Mutating a minibinder against a DUF1573 domain

The target is a bacterial DUF1573 domain-containing protein.

Target sequence: MAIKAFVKVPIRVSTRYVYLFGPADRKITRVVNISAGLTKPLKIIPKSFDLADRISYSIKETEQGRHYLVRLSSIPGTAGRFHGVLKLKTNYPEKPEITIYIRGRFEKKRAGLPVGNAG

Starting binder sequence: QGEIVVEINDYDPGDEEAAKTPAGRRRAFRRNMRLERREYRENYGPEYARMYARAEAEFEAEEAAQ

The predicted pose of the binder on its target:
């Protein structure tokens, strides 16, 4: 049964949980889609982000007032587990804040021979 | 080694309150892993499959410790 009888969804978010995994030495990117669910143009601005040492992000308006992409990209070279949140403010009183939860783990390079200072 | 990009483009009908519950967190995690695993298989092969399997095991262990 579709959820249609009670609440119109003011903002559609493709996922509220983003999980990033992979080798620590590669840039790993996840893209979240956000769409306006009301006729009023949607505006989104950053409110807070607590993972700037591990993750960079960008917000791109791909259709004015209607669609936004949030790209979350790893900063290569950092390993280990992390948890955090990205909070966005909106101009919709129906949904004034969007929270995207972020978890992940980047794996260290396999231990190996030193690449060297031979050169 | 290039950038690994996974787009999560299916809309999630749940709300933020459901996502704060153990059941909601598990549904969201499993949905993410299903979508990412499909993309992984097509692009990156068995190395990343092992990494995703580890992430799933760690998620389950973390939730069980709650």
């Amino acid at each position: 049964m579709a959820i249609k009888a009670f609440v119109k969804v003011p903002i559609r978010v493709s996922t509220r949980y983003v999980y990033l995994f992979g080798p620590a030495d590669r840039k790993i990117t996840r893209v979240v889609n956000i769409s306006a669910g009301l006729t009023k143009p949607l505006k989104i601005i950053p409110k807070s982000f607590d993972l700037a040492d591990r993750i960079s992000y960008s917000i791109k308006e791909t259709e004015q007032g209607r669609h936004y992409l949030v790209r979350l990209s790893s900063i290569p070279g950092t390993a280990g587990r992390f948890h955090g949140v990205l909070k966005l403010k909106t101009n919709y009183p129906e949904k004034p804040e969007i929270t995207i939860y972020i978890r992940g783990r980047f794996e260290k390079k396999r231990a190996g021979l030193p690449v060297g200072n031979a050169g | 080694q290039g950038e690994i990009v996974v787009e999560i483009n299916d809309y999630d009908p749940g709300d933020e309150e459901a996502a704060k519950t153990p059941a909601g967190r598990r549904r969201a995690f499993r949905r993410n892993m299903r979508l990412e695993r499909r993309e992984y298989r097509e692009n990156y092969g068995p190395e990343y499959a092992r990494m995703y399997a580890r992430a799933e095991a760690e998620f389950e262990a973390e939730e069980a410790a709650q």

All structures and effects on binding described here are computed predictions, not measurements.

The first mutant carries N32E, in the binder's second helix. Asn32 hydrogen-bonds to the target's Thr15 and Tyr17 backbone and rests against its Tyr19. In this model, N32E appears to leave the binder worse at binding the target. No reliable bound arrangement emerges. Asparagine both donates and accepts hydrogen bonds, whereas glutamate normally only accepts them and so may fit these partners poorly.

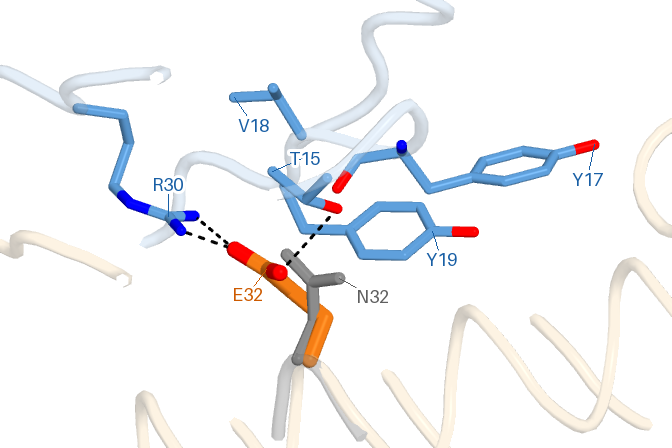
N32E near target Thr15, Tyr17, Tyr19 and Arg30, with the old side chain gray, the new one orange and target residues blue. Only one of the repeated predictions is pictured each time, with dashes for its possible hydrogen bonds; only those that persist from model to model count as bonds in the text.

One turn along the helix, E36Q removes the charge from Glu36, which forms a salt bridge with the target's Arg30. Carrying E36Q, the predicted complex appears about as stable as that of the parent sequence, the best design so far. Gln36 lies against target Phe21 and Arg30 and hydrogen-bonds to the Tyr19 backbone, perhaps offsetting the lost salt bridge. The mutation is not kept.

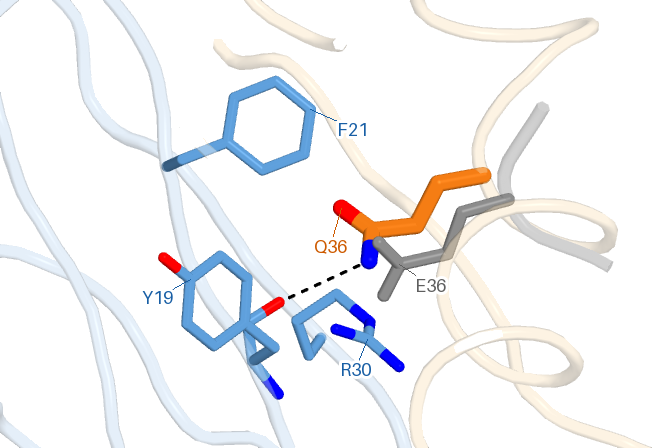
E36Q with target Tyr19, Phe21 and Arg30.

The next mutant combines E3I and F29V. Glu3, just before the binder's strand, touches target Lys27, hydrogen-bonds to Thr29 and pairs with Arg71, while Phe29 in the second helix meets target Tyr19. The pair is predicted to reduce affinity, and the model cannot place the mutant with confidence. Losing either the charge or the aromatic ring could be responsible.

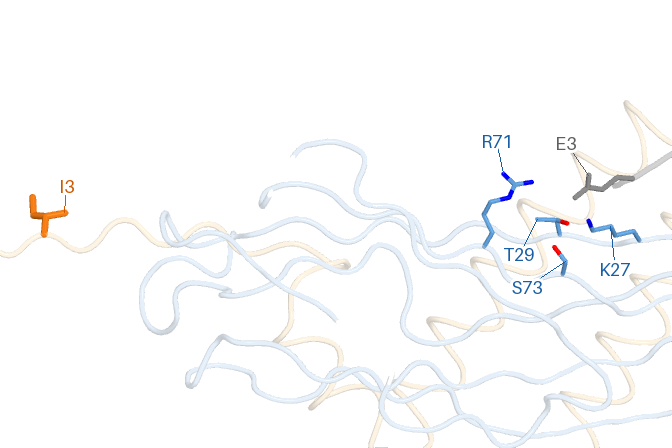
E3I laid onto the earlier design's pose, with target Lys27, Thr29, Arg71 and Ser73.

Y40V shrinks Tyr40, a residue of the binder's second helix with no lasting target contact. As far as predicted binding goes, Y40V is beneficial. Val40 is also out of contact, but the binder's Asp15 now reaches target Tyr17 and its Arg25 reaches Tyr101, while its Ile8 loses some contacts. The effect seems indirect, and the contacts do not establish its cause. This mutant becomes the parent sequence.

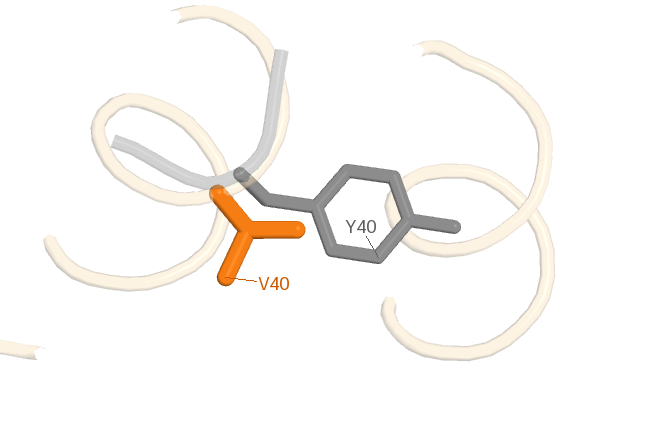
Y40V, with no target residue close enough to be drawn.

In the binder's strand, I4V shortens Ile4, which pairs through its backbone with target Lys27 and Thr29 and lies against Arg26 and Ile28. The model suggests that the I4V mutant probably binds worse. Val4 keeps the backbone pairing and the Ile28 contact but no longer reaches Arg26, so isoleucine's extra carbon likely supplies useful packing.

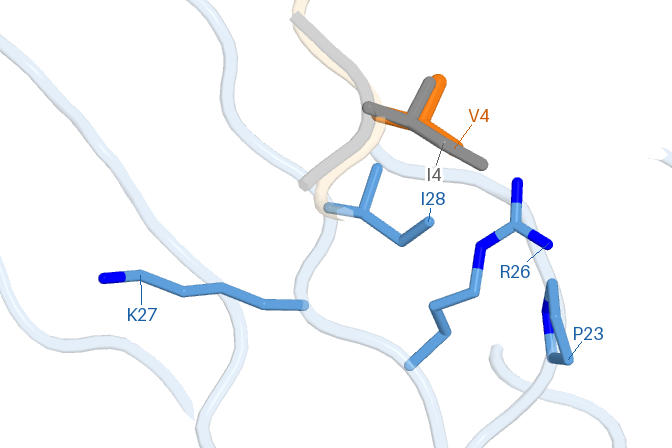
I4V with target Pro23, Arg26, Lys27 and Ile28.

E36K and A55E are introduced together. The binder's Glu36 pairs with target Arg30, and Ala55 in its third helix sits against target Phe21. The model returns severely impaired binding, with no dependable placement of the binder. Lysine could repel Arg30, and glutamate could force a larger, charged group against the Phe21 ring, but their effects cannot be separated.

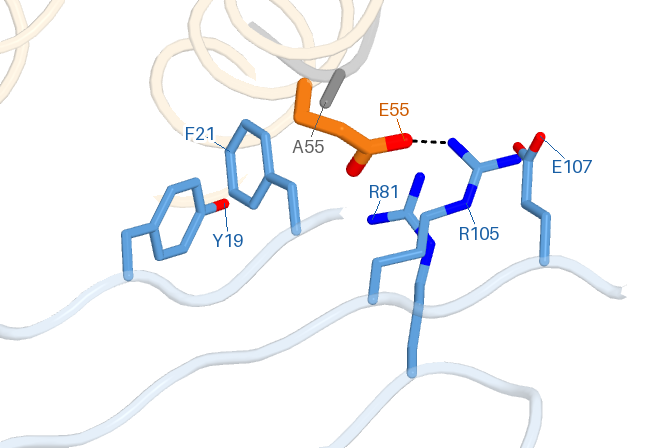
A55E with target Tyr19, Phe21, Arg81, Arg105 and Glu107.

E3K reverses the charge of the binder's Glu3, the partner of target Lys27, Thr29 and Arg71. In this model, E3K appears to weaken binding, and the bound position becomes uncertain. Lysine would bring positive charge to an already positive patch. Together with the mutant containing E3I, this suggests that an acidic residue suits the site.

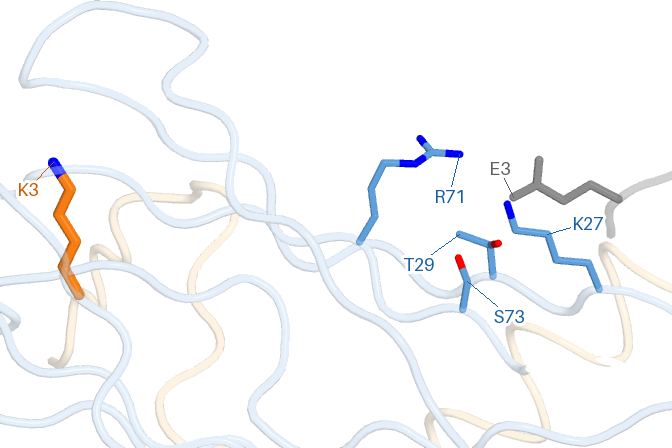
E3K laid onto the earlier design's pose, with target Lys27, Thr29, Arg71 and Ser73.

Y48F and F59Y remove one hydroxyl from the binder's third helix and add another. Tyr48 lies along target Phe21, Gly22 and Pro23 and hydrogen-bonds to the Phe21 backbone, while Phe59 touches target Arg103. With both mutations, the modelled complex appears less stable than that of the parent sequence. No trustworthy arrangement is found, so there are no new contacts to show which mutation matters.

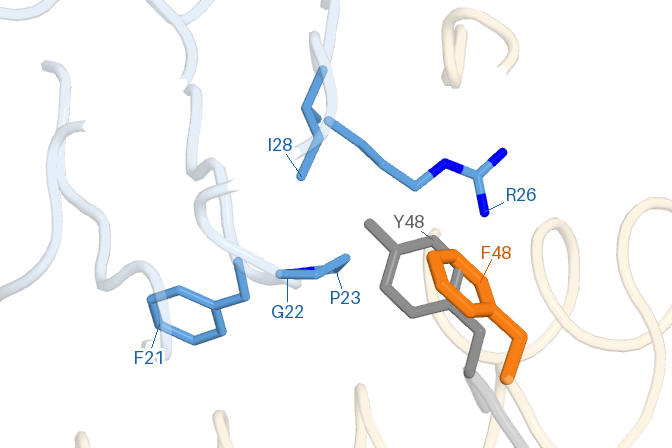
Y48F with target Phe21, Gly22, Pro23, Arg26 and Ile28.

The next mutant joins V6I to E36Q. Val6, in the binder's strand, pairs through its backbone with target Thr29 and Val31 and touches Arg30, the salt-bridge partner of the binder's Glu36. The combination is predicted to enhance affinity greatly. Ile6 retains valine's contacts, and Gln36 hydrogen-bonds to target Arg30 and the Tyr19 backbone. The binder's Asp10 also engages target Ser14 and Thr15, although some contacts with Tyr17 disappear. The two new side chains may fit better around Arg30, but neither can take the credit: V6I is not tested alone, and E36Q was neutral before Y40V was present. Both enter the parent sequence.

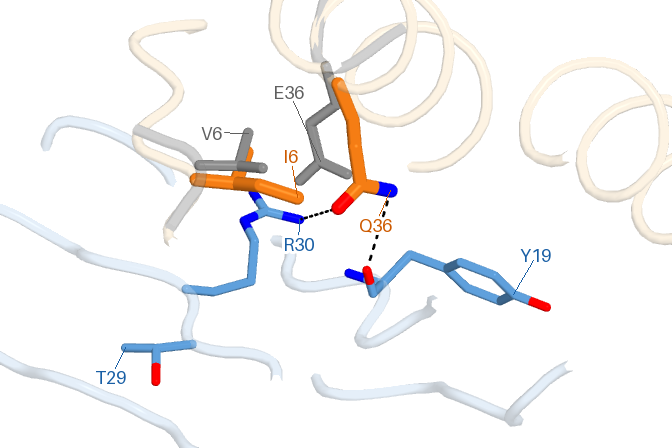
V6I and E36Q with target Tyr19, Thr29 and Arg30.

F59E puts an acid in place of the binder's Phe59, which now rests against target Tyr19 and Arg103. For predicted binding, F59E is detrimental. Glu59 hydrogen-bonds to Tyr19 and forms a salt bridge with target Arg81, but the binder's Glu62 loses Arg81 and its Glu63 loses Arg103. Another acid may simply compete with those already on this helix.

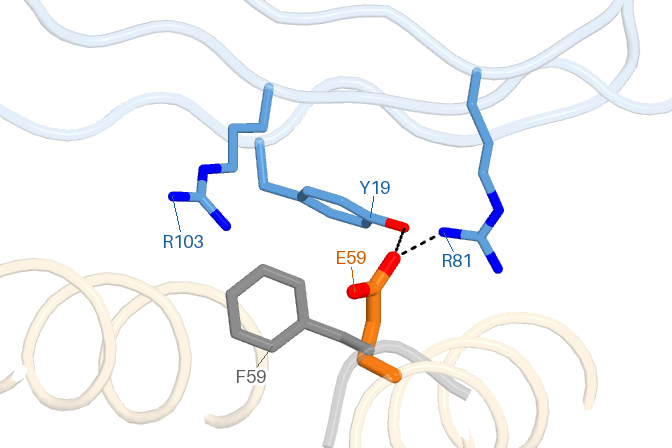
F59E with target Tyr19, Arg81 and Arg103.

Y11F removes the hydroxyl from Tyr11, a binder loop residue that forms a backbone hydrogen bond with target Ser14. The Y11F mutant probably binds about equally well, according to the model. Phe11 keeps that bond and also touches target Arg12, suggesting that the hydroxyl contributes little. The parent sequence retains tyrosine.

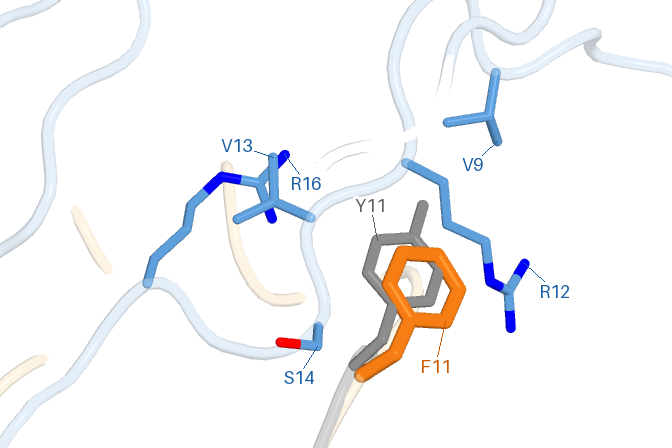
Y11F with target Val9, Arg12, Val13, Ser14 and Arg16.

Y48L replaces the binder's Tyr48, which at this stage touches target Pro23 and hydrogen-bonds to Arg26. The model reports improved binding. Leu48 keeps the Pro23 contact and gives up the hydrogen bond. A compact nonpolar side chain may fit the proline ring better, though no added contact accounts for the gain. Y48L is carried forward.

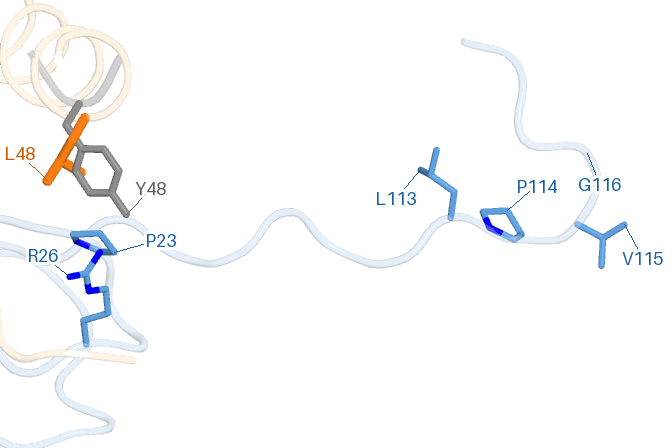
Y48L with target Pro23, Arg26 and Leu113 through Gly116.

V5I enlarges Val5, a binder strand residue that only grazes target Thr29, Val31 and Arg71. In this model, V5I appears to leave binding no better or worse. Ile5 is just as loosely engaged, which may explain why the extra carbon matters little. Elsewhere, the binder's Asp15 gains a salt bridge with target Arg16, but the mutation is not kept.

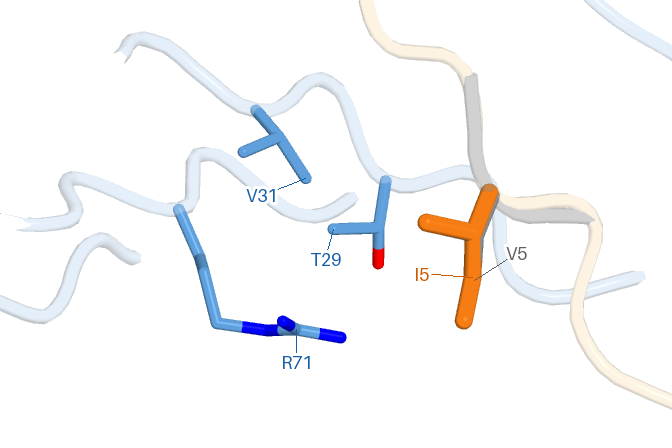
V5I with target Thr29, Val31 and Arg71.

Y52F removes the hydroxyl from Tyr52 in the binder's third helix. This residue lies against target Phe21 and Gly22 and hydrogen-bonds to the Phe21 backbone. Carrying Y52F, the predicted complex appears far less stable than that of the parent sequence. Phe52 retains only the packing against Phe21. The binder's Ile4 also loses target Pro23, and its Asp10 loses Thr15. Unlike the hydroxyl of the binder's Tyr11, this one seems to anchor the binder.

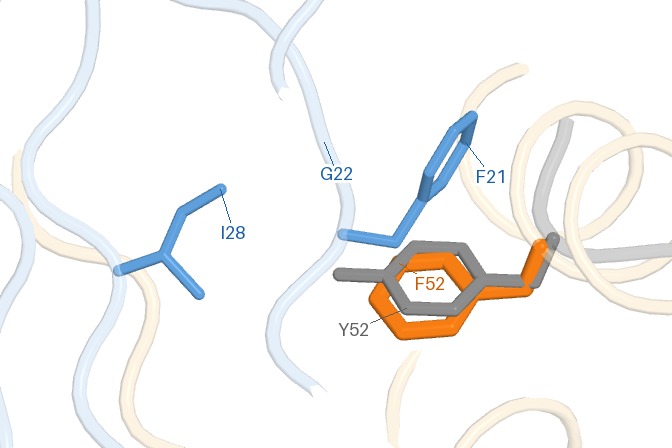
Y52F with target Phe21, Gly22 and Ile28.

F59E is now tested in the parent sequence containing Leu48, where the binder's Phe59 only brushes target Tyr19 and Arg103. Here it is predicted to reduce affinity sharply. Glu59 touches Tyr19 and forms salt bridges with target Arg81, Arg103 and Arg105, yet the binder's Ile4 and Leu48 lose target Pro23, and its Met51 loses Glu107. The charge may pull the helix out of position, so added salt bridges need not mean a better interface.

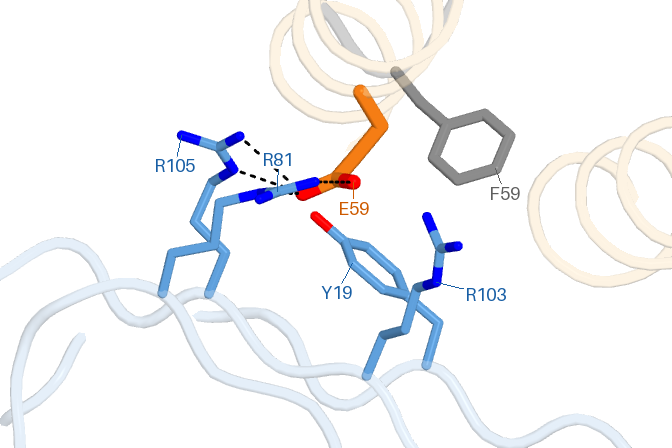
F59E with target Tyr19, Arg81, Arg103 and Arg105.

N32E is also revisited. The binder's Asn32 now hydrogen-bonds to target Thr15, Arg30 and the backbone of Tyr17, a residue it also leans against. As far as modelled binding goes, the mutation is detrimental. Glu32 lies along target Tyr17, Val18 and Tyr19, bonds to the Tyr19 backbone and pairs with Arg30. However, its hydrogen bonds to Thr15 and Tyr17 are gone, as are those from the binder's Asp10 to target Ser14 and Thr15. The salt bridge apparently cannot replace this network.

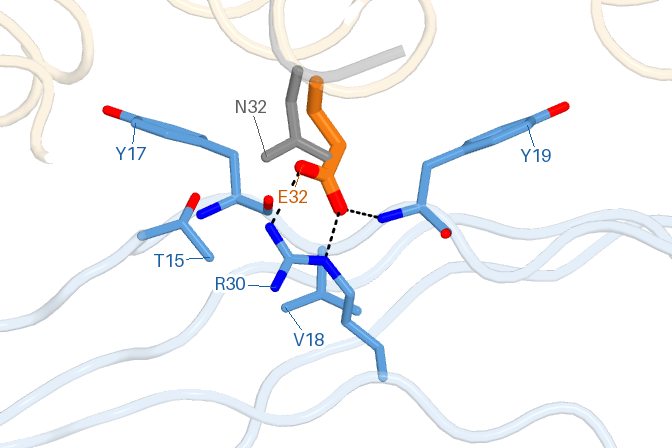
N32E with target Thr15, Tyr17, Val18, Tyr19 and Arg30.

In the binder's first helix, E16D shortens Glu16, which forms salt bridges with target Arg16 and Lys95. The E16D mutant is expected to bind about as well as the parent sequence. Aspartate keeps the same partners, probably because their long, flexible side chains can accommodate either acid. Glutamate is retained.

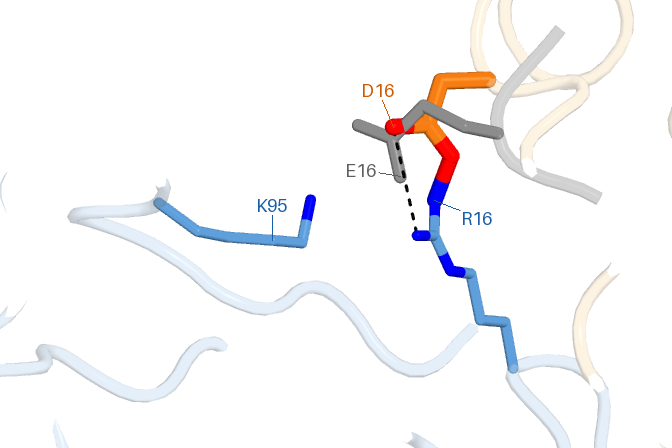
E16D with target Arg16 and Lys95.

M33A truncates Met33, which extends from the binder's second helix to target Tyr19. The model gives strongly impaired binding. Ala33 makes no persistent target contact, and the binder's Asp10 and Tyr11 lose their hydrogen bonds to target Thr15 and Ser14, respectively. Methionine's bulk likely fills space against Tyr19 and helps seat the binder as a whole.

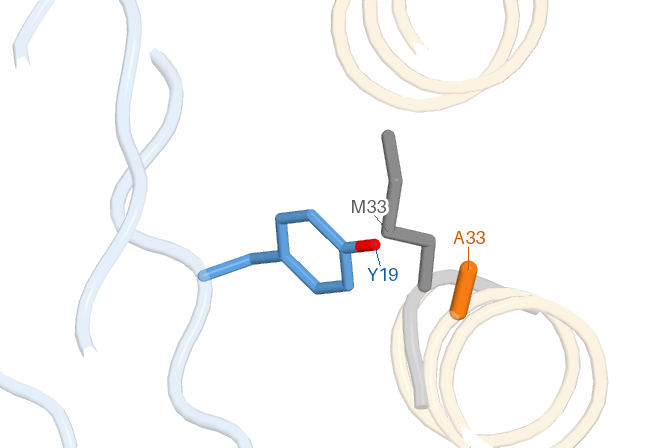
M33A with target Tyr19.

The next mutant combines N32E with E39Y in the same helix. The binder's Asn32 bonds to target Thr15, Tyr17 and Arg30, while its Glu39 has no regular partner on the target. In this model, the pair appears to leave the binder worse at binding. Tyr39 stays out of contact, and Glu32 again pairs with Arg30 and bonds to the Tyr19 backbone at the expense of the original network. Since N32E alone behaves similarly, it is the likely cause.

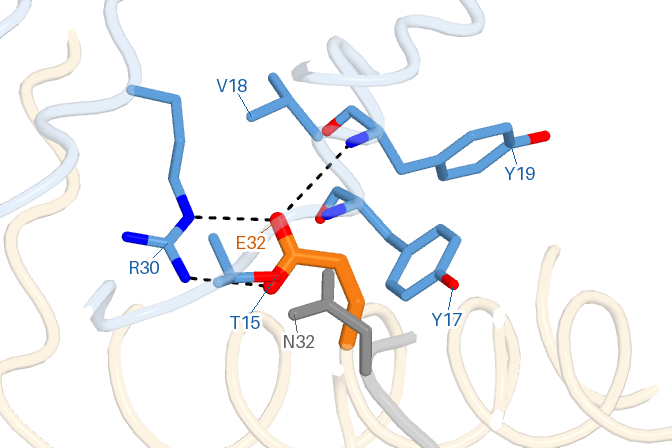
N32E in the double mutant, with target Thr15, Tyr17, Val18, Tyr19 and Arg30.

The best design overall carries V6I, E36Q, Y40V and Y48L. Its interface is modelled with confidence, and it is predicted to bind far better than the starting binder.

Final binder sequence: QGEIVIEINDYDPGDEEAAKTPAGRRRAFRRNMRLQRREVRENYGPELARMYARAEAEFEAEEAAQ

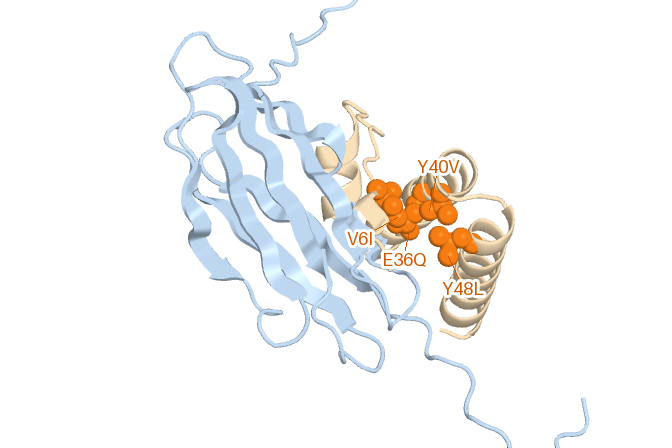
The final complex, with the target pale blue, the binder pale orange and side chains that differ from the start as orange spheres.

Against this target, the predictions favor a binder strand that pairs with target Lys27, Thr29 and Val31, with an acid at binder position 3 and isoleucine at position 4. Ile6 and Gln36 are favored as a pair around target Arg30. The second helix is best served by a neutral amide at position 32, bonding to target Thr15, Tyr17 and Arg30, and by methionine's bulk at position 33 against target Tyr19. The binder's Phe29 also covers a broad patch including target Tyr19 and Tyr101, though it is never tested alone.

Along the target's Phe21 to Pro23 loop, the predictions favor leucine at binder position 48 and a tyrosine, hydroxyl included, at position 52. Valine is preferred to tyrosine at position 40, away from the interface, while positions 5, 11 and 16 tolerate the conservative changes tried. The changes to avoid are a positive charge at position 3, smaller side chains at 4 or 33, and glutamate at 32 or 59. Although this target offers many arginines, the predictions favor preserving close packing and hydrogen bonds over adding acids to pair with them.